The target is the UPF0358 protein EF_2458. Its binding site is a largely helical surface that mixes hydrophobic side chains with polar and charged ones.

Target sequence: MDEGISKKFAIQLLEDDAERIKMLIRNQKNSLCISQCKAFEEVVDTQMYGFSRQVTYATRLGILTNDEGHRLLSDLERELNQLYTDVYEETQEKNEIGKEG

Starting design, a 91-residue minibinder: SSSSSSDDDLFVLILLVLEAEELKPLADVLSEIAEDNDYPPEFEEMIDAIKKIIEDIKESPSPDNIEEMVEAQDELWDLLIEIFQEMRKQN

Predicted complex (target, then binder):
């Protein structure tokens, strides 16, 4: 029975999209001091927004369950929050060192 | 082999159009980076070719275009990573 191939393929596309965004976030984390970080930050922001729209439509169309959609978004939000936390802590450490010195 | 239902094909087609809508801002950012950093015209030609594929799919979406869209997406993301790695070497 292969009636679900289109749905499996659509889920595969969404998982591949999520993996691409995770890879982009990890590359930003490894290269936090490059001068083009703003351009890549814009890419991350637009791709995260677009991915959430894709998950919303996939859920409304019945391709994903609500739990599957929430898991995909939560995994990405966790990765992004970790990146922002790492960047914030690095910036705050420099400021706190300057204050205390 | 299998025959998919018309509803499953419609769902994939809708996602294909949404994927194409999200690739356009990515291609625009890559064009801006290439222009700002004086990259060789081959990079701009590749980005322009991918933009044409995206526009063609958006104007006439078809399940037959799924593999073409995935391939264009993979090439654009590969190009992004290569540009990012080149920028890291310069800085």
């Amino acid at each position: 029975m292969d009636e679900g191939i289109s749905k499996k393929f659509a889920i595969q596309l969404l998982e591949d999209d999520a993996e691409r965004i995770k890879m982009l976030i990890r590359n930003q984390k490894n290269s936090l001091c490059i001068s083009q970080c703003k351009a890549f930050e814009e890419v991350v922001d637009t791709q995260m927004y677009g991915f959430s729209r894709q998950v919303t439509y996939a859920t409304r169309l019945g391709i994903l369950t609500n739990d599957e959609g929430h898991r995909l978004l939560s995994d990405l939000e966790r990765e992004l929050n970790q990146l922002y936390t790492d960047v914030y802590e690095e910036t705050q450490e420099k400021n706190e060192i300057g204050k205390e010195g | 082999s299998s025959s998919s239902s018309s509803d499953d094909d419609l769902f994939v087609l809708i996602l294909l159009v949404l994927e194409a809508e999200e690739l356009k801002p990515l291609a625009d950012v890559l064009s801006e980076i290439a222009e700002d950093n004086d990259y060789p015209p081959e990079f701009e030609e590749m980005i322009d070719a991918i933009k044409k594929i995206i526009e063609d799919i958006k104007e006439s979406p078809s399940p037959d275009n799924i593999e073409e869209m995935v391939e264009a997406q993979d090439e654009l993301w590969d190009l992004l990573i290569e540009i990012f790695q080149e920028m890291r070497k310069q800085n």

The binder meets the site through helices 1 and 3, and each candidate makes substitutions in the working design, the best so far. All structures and binding effects here are computed predictions, not measurements.

## Candidate 1

If the binder takes on leucine 80 to tryptophan, its engagement with the target will likely be impaired. Leu80, in helix 3, rests against target Leu24 and Val43, whereas the tryptophan variant cannot be placed reliably. The ring may be too bulky, and leucine stays.

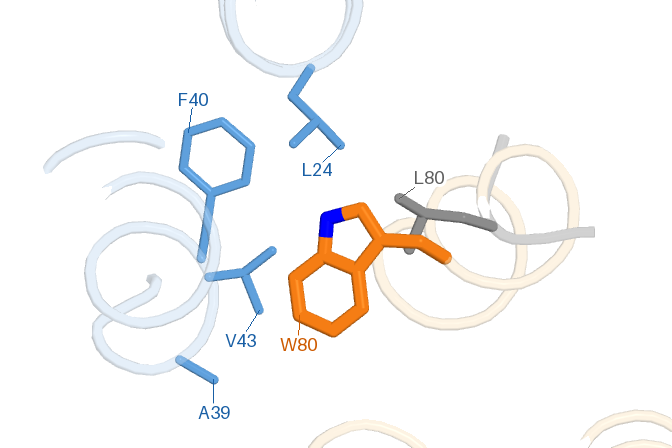
Leucine 80 to tryptophan near target Leu24, Phe40 and Val43, with the old side chain gray, the new one orange and target residues blue. Each close-up shows one of several predicted models, with close polar atoms joined by dashes; only those that persist from model to model count as bonds in the text.

## Candidate 2

In the modelled complex, the glutamate 19 to lysine variant binds more favorably than the working design. Glu19, in helix 1, puts negative charge beside target Asp17. Lysine forms a salt bridge there as the binder shifts, which probably outweighs its closeness to positive target Arg20. Lys19 is carried forward.

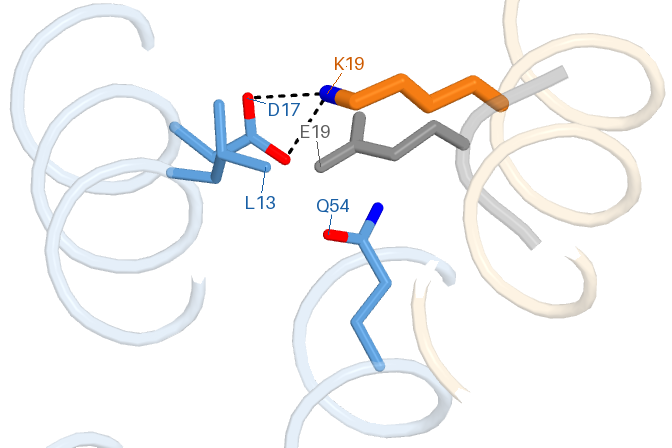
Glutamate 19 to lysine, with target Leu13, Asp17 and Gln54.

## Candidate 3

If leucine 10 to threonine is introduced, the predicted verdict is essentially no change. Leu10 leans on target Leu61, while the smaller threonine makes no lasting contact, suggesting that this packing matters little. Leucine stays.

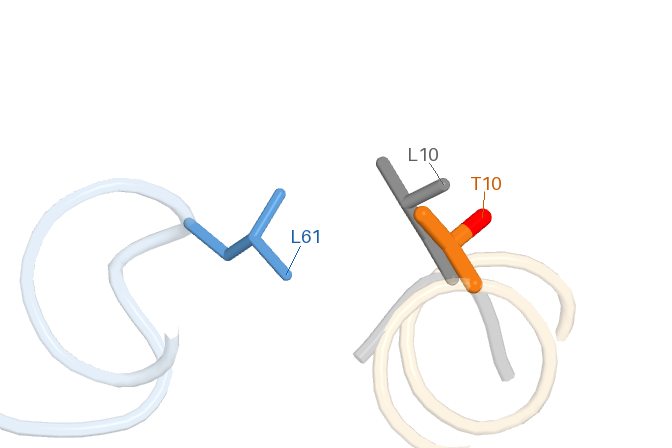
Leucine 10 to threonine, with target Leu61.

## Candidate 4

The variant with aspartate 7 to proline and aspartate 8 to glycine is predicted to engage the target more strongly than the working design. Asp8 gives up packing on target Ser6, and both new residues only graze target Ile63. Removing charge beside a hydrophobic patch may help, but neither substitution is tested alone. Both are kept.

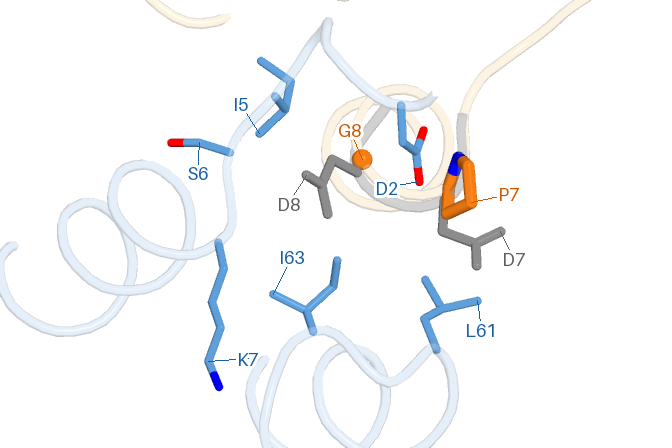
Aspartate 7 to proline and aspartate 8 to glycine, with target Ile5, Ser6, Leu61 and Ile63.

## Candidate 5

Introduced into the binder, phenylalanine 11 to proline gives a severely compromised predicted affinity. Phe11 lies among target Ala10, Leu14, Ala58, Leu61 and Ile63, and proline reaches only Ile63. It probably leaves this hydrophobic patch underfilled and may distort helix 1, since it lacks a backbone hydrogen-bond donor. It is rejected.

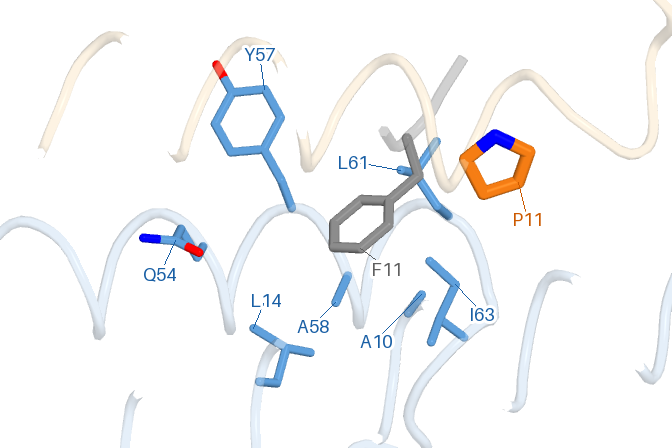
Phenylalanine 11 to proline, with target Ala10, Leu14, Ala58, Leu61 and Ile63.

## Candidate 6

With glutamate 22 to serine and glutamine 85 to tyrosine installed, the design is expected to be a roughly equivalent binder. Position 22 trades packing on target Gly50 and a hydrogen bond to Gln54 for a backbone hydrogen bond with target Gln47, perhaps an even exchange. Neither residue at 85 holds a contact. The working design stands.

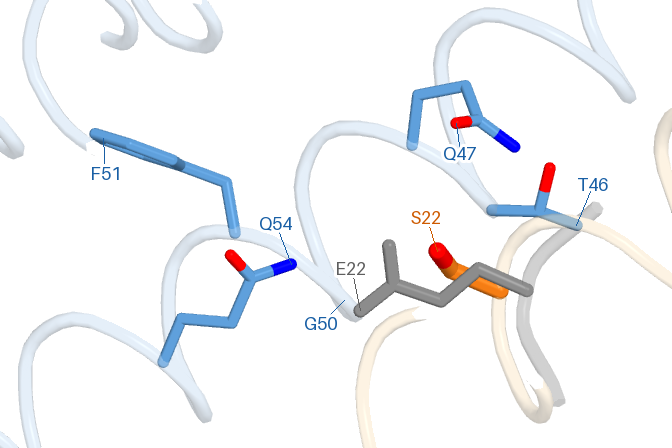
Glutamate 22 to serine, with target Gln47, Gly50 and Gln54.

## Candidate 7

If the binder takes on aspartate 74 to alanine, its engagement will likely be weakened. Asp74, in helix 3, forms a salt bridge with target Arg20, which alanine scarcely reaches. The lost charge pairing is the probable cost, and aspartate stays.

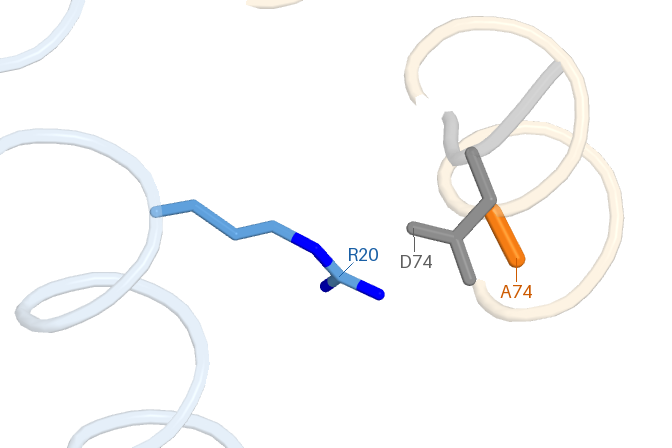
Aspartate 74 to alanine, with target Arg20.

## Candidate 8

In the modelled complex, the variant with isoleucine 14 to glycine, proline 25 to aspartate and arginine 88 to methionine binds about as favorably as the working design. The binder shifts, position 14 loses its packing on target Tyr57, Asp25 brushes target Thr46, and Met88 settles against target Leu32. Gains and losses may cancel, and the set is not adopted.

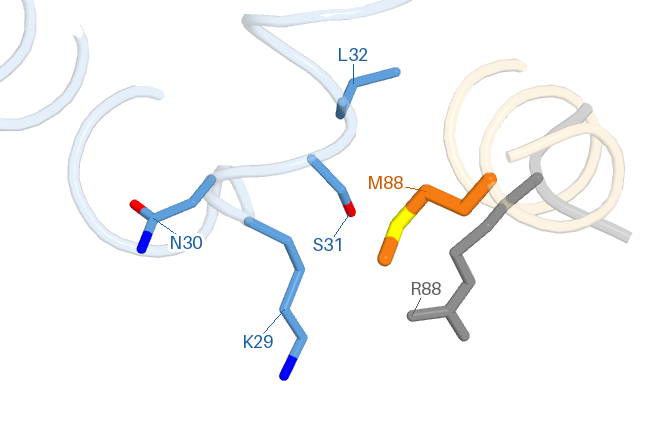
Arginine 88 to methionine, with target Asn30, Ser31 and Leu32.

## Candidate 9

If aspartate 74 to alanine, tryptophan 77 to histidine and arginine 88 to methionine are introduced, the predicted verdict is major impairment. The salt bridge to target Arg20 disappears. His77 still contacts Arg20 but loses tryptophan's packing on target Leu24 and Gln47, while Met88 meets target Ser31 and Cys33. Ala74 is unfavorable alone, but the further loss cannot be assigned to either companion. None is kept.

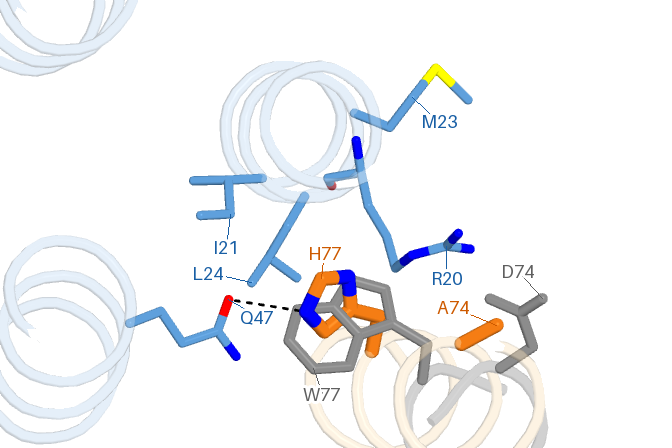
Tryptophan 77 to histidine and aspartate 74 to alanine, with target Arg20, Leu24 and Gln47.

## Candidate 10

The variant with proline 7 to aspartate, glutamate 21 to isoleucine and glutamate 22 to asparagine is predicted to engage the target far less strongly than the working design. Ile21 cannot replace the salt bridge from Glu21 to target Arg53, Asn22 loses the hydrogen bond to target Gln54, and Asp7 has no stable partner. Ser22 also lacked that hydrogen bond without evident harm, so the salt bridge is a likelier, though unproven, cause. The set is rejected.

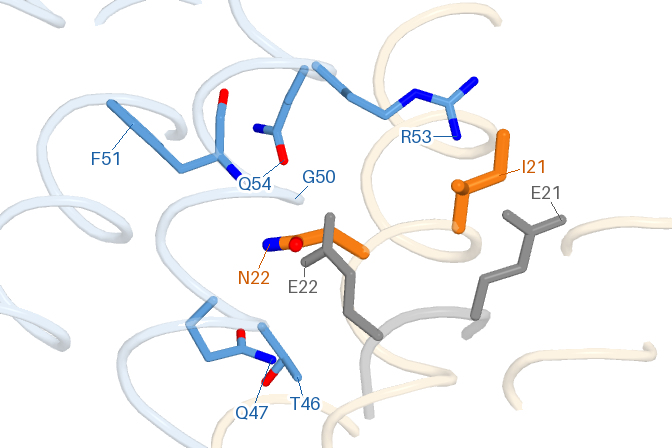
Glutamate 21 to isoleucine and glutamate 22 to asparagine, with target Gly50, Arg53 and Gln54.

## Candidate 11

Introduced into the binder, lysine 19 to arginine gives a much lower predicted affinity. Arginine keeps the salt bridge to target Asp17 and adds hydrogen bonds to target Gln47. However, binder Leu18 loses its packing on target Arg53 and Gln54, and the bridge from binder Glu21 to Arg53 breaks. The larger charged group may be accommodated at its neighbours' expense, and lysine stays.

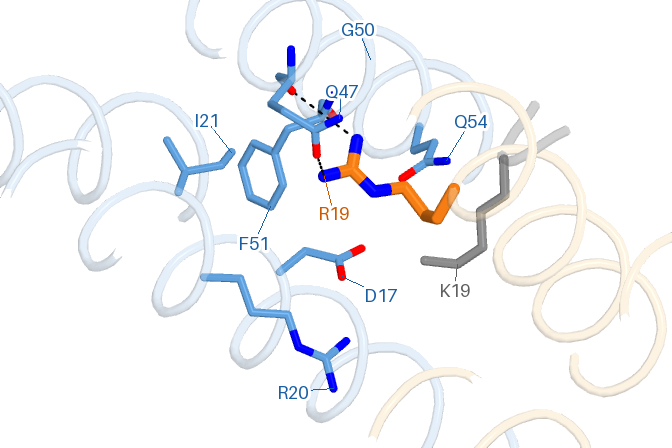
Lysine 19 to arginine, with target Asp17, Arg20, Gln47 and Gln54.

## Candidate 12

With isoleucine 14 to glycine, phenylalanine 84 to tyrosine and glutamine 85 to tyrosine installed, the design is expected to be a superior binder. Phe84 touches target Ala39 and Phe40. In the shifted pose, Tyr84 lies against target Leu24, Phe40 and Val43 and hydrogen-bonds to Gln28, so ring and hydroxyl each suit their surroundings. Tyr85 gains packing on target Asn27, while Gly14 gives up packing on target Tyr57. Gly14 and Tyr85 each appeared in neutral candidates, which points toward Tyr84 without isolating it. All three are kept.

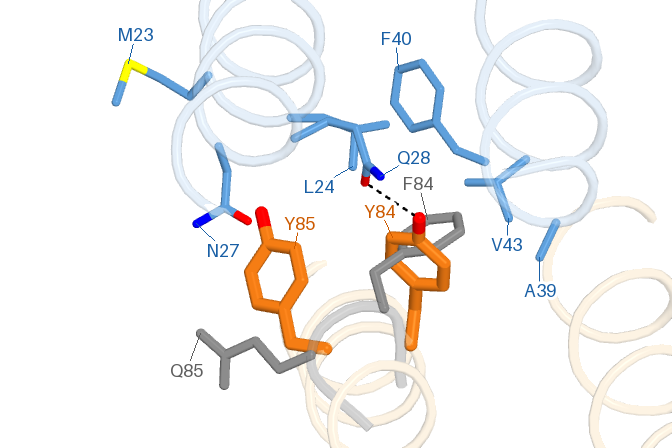
Phenylalanine 84 to tyrosine and glutamine 85 to tyrosine, with the old binder laid onto the new pose, near target Leu24, Asn27, Gln28 and Phe40.

## Candidate 13

If the binder takes on glycine 8 to glutamate, tyrosine 84 to phenylalanine and arginine 88 to methionine, its engagement will likely be impaired. Phe84 loses the hydrogen bond to target Gln28 and packing on Leu24 and Val43. Met88 swaps arginine's hydrogen bonds to target Asn27 and Gln28 for contact with Cys33, and Glu8 rests on target Ser6. The lost polar network plausibly explains the decline, and none is kept.

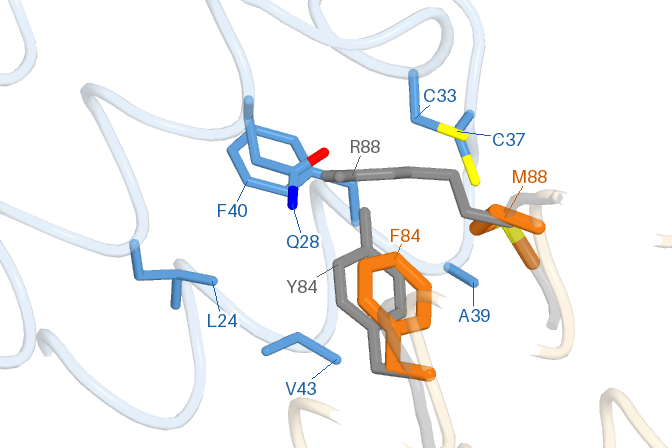
Tyrosine 84 to phenylalanine and arginine 88 to methionine, with target Leu24, Gln28, Cys33 and Phe40.

## Candidate 14

In the modelled complex, the variant with phenylalanine 11 to methionine, proline 25 to aspartate and tryptophan 77 to histidine binds more favorably than the working design. Met11 preserves packing on target Leu61 and Ile63 and a backbone hydrogen bond with Tyr57. Asp25, like proline, only skims target Thr46, but may suit a helix better. His77 loses packing on target Gln47, keeps a hydrogen bond to it and adds one to Arg20. Unlike in candidate 9, binder Asp74 is present, so context may matter. All three are kept, with no separate credit.

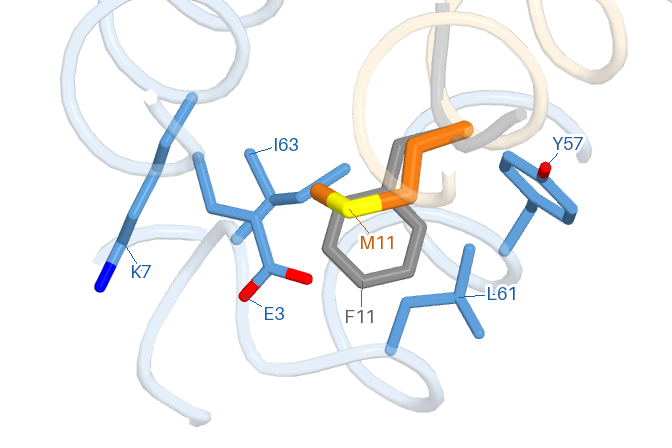
Phenylalanine 11 to methionine, with target Tyr57, Leu61 and Ile63.

## Candidate 15

If leucine 15 to asparagine and leucine 18 to phenylalanine are introduced, the predicted verdict is impairment. Asn15 hydrogen-bonds to target Gln54 but loses leucine's packing on Ala10 and Tyr57. Phe18 keeps target Arg53 and Tyr57 but loses Gln54. The new bond apparently cannot repay the lost packing, and both leucines stay.

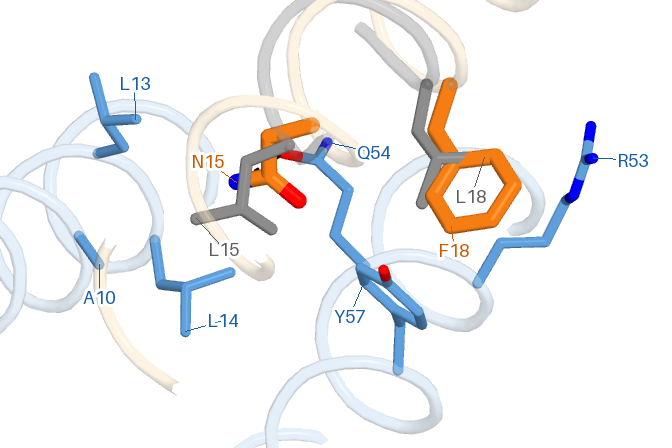
Leucine 15 to asparagine and leucine 18 to phenylalanine, with target Ala10, Arg53, Gln54 and Tyr57.

## Candidate 16

The variant with proline 7 to asparagine, valine 12 to asparagine and valine 29 to glutamine is predicted to engage the target far less strongly than the working design. Position 7 remains out of steady contact. Asn12 and Gln29 keep the valines' partners, adding hydrogen bonds to target Ser6 and to target Glu42 and Thr46, respectively. The contacts do not readily explain the drop, though burying polar amides may be costly. The set is rejected.

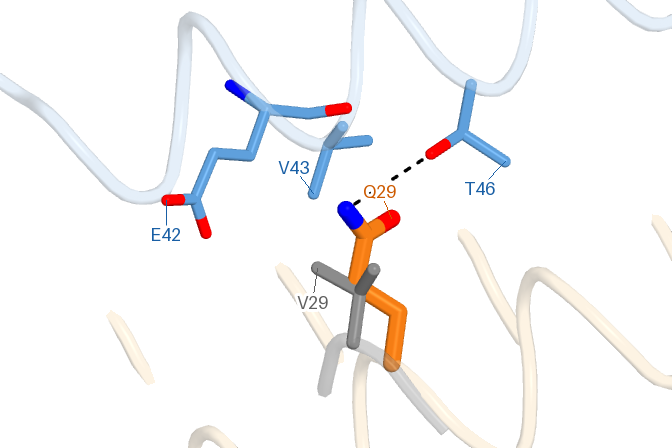
Valine 29 to glutamine, with target Glu42, Val43 and Thr46.

## Candidate 17

Introduced together, glutamate 22 to aspartate and leucine 26 to phenylalanine leave predicted affinity roughly conserved. Asp22 escapes the like charge of target Asp17 and pairs with Arg53, but loses packing on Gln47, and binder Leu18 slips off Arg53. Phe26 covers target Val43 and Gln47 as leucine does. The changes may balance, and the working design stands.

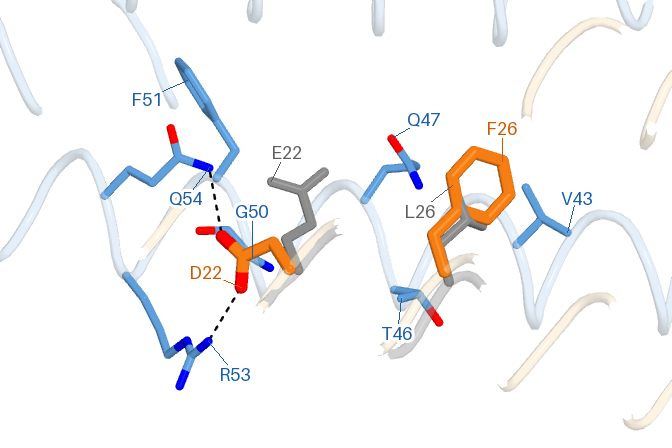
Glutamate 22 to aspartate and leucine 26 to phenylalanine, with target Val43, Gln47, Arg53 and Gln54.

## What the target wants

The best design is candidate 14, which also inherits the substitutions of candidates 2, 4 and 12. It is predicted to bind far better than the start, with a confidently modelled interface.

Final design: SSSSSSPGDLMVLGLLVLKAEELKDLADVLSEIAEDNDYPPEFEEMIDAIKKIIEDIKESPSPDNIEEMVEAQDELHDLLIEIYYEMRKQN

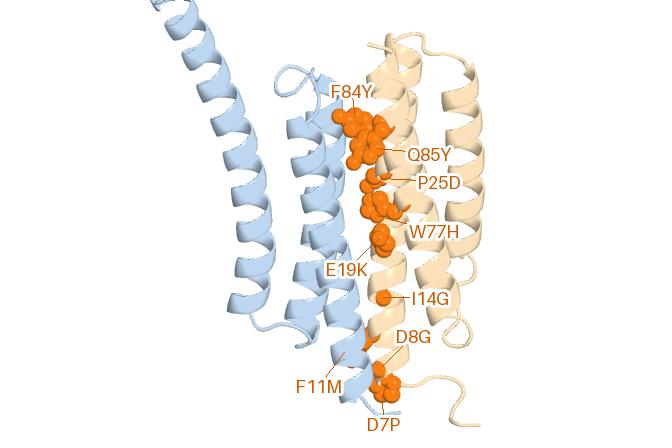
The final complex, with the target pale blue, the binder pale orange and side chains that differ from the start as orange spheres.

Along binder helix 1, the predictions favor hydrophobic packing: methionine or phenylalanine at 11 against target Leu61 and Ile63, leucines at 15 and 18 against target Tyr57, and valines at 12 and 29 against target Phe9 and Val43. They also favor matched charges, with binder Lys19 facing target Asp17, Glu21 facing Arg53, and Asp74 facing Arg20. On helix 3, the preferred combination has His77 hydrogen-bonding to target Arg20 and Gln47, leucine at 80, and Tyr84, Tyr85 and Arg88 around target Leu24, Asn27 and Gln28. Binder positions 10, 14 and 26 appear more tolerant.

The predictions disfavor proline at 11, glutamate or arginine at 19, alanine at 74 and tryptophan at 80. Evidence from combined substitutions also cautions against polar amides at 12, 15 and 29, even when they add hydrogen bonds.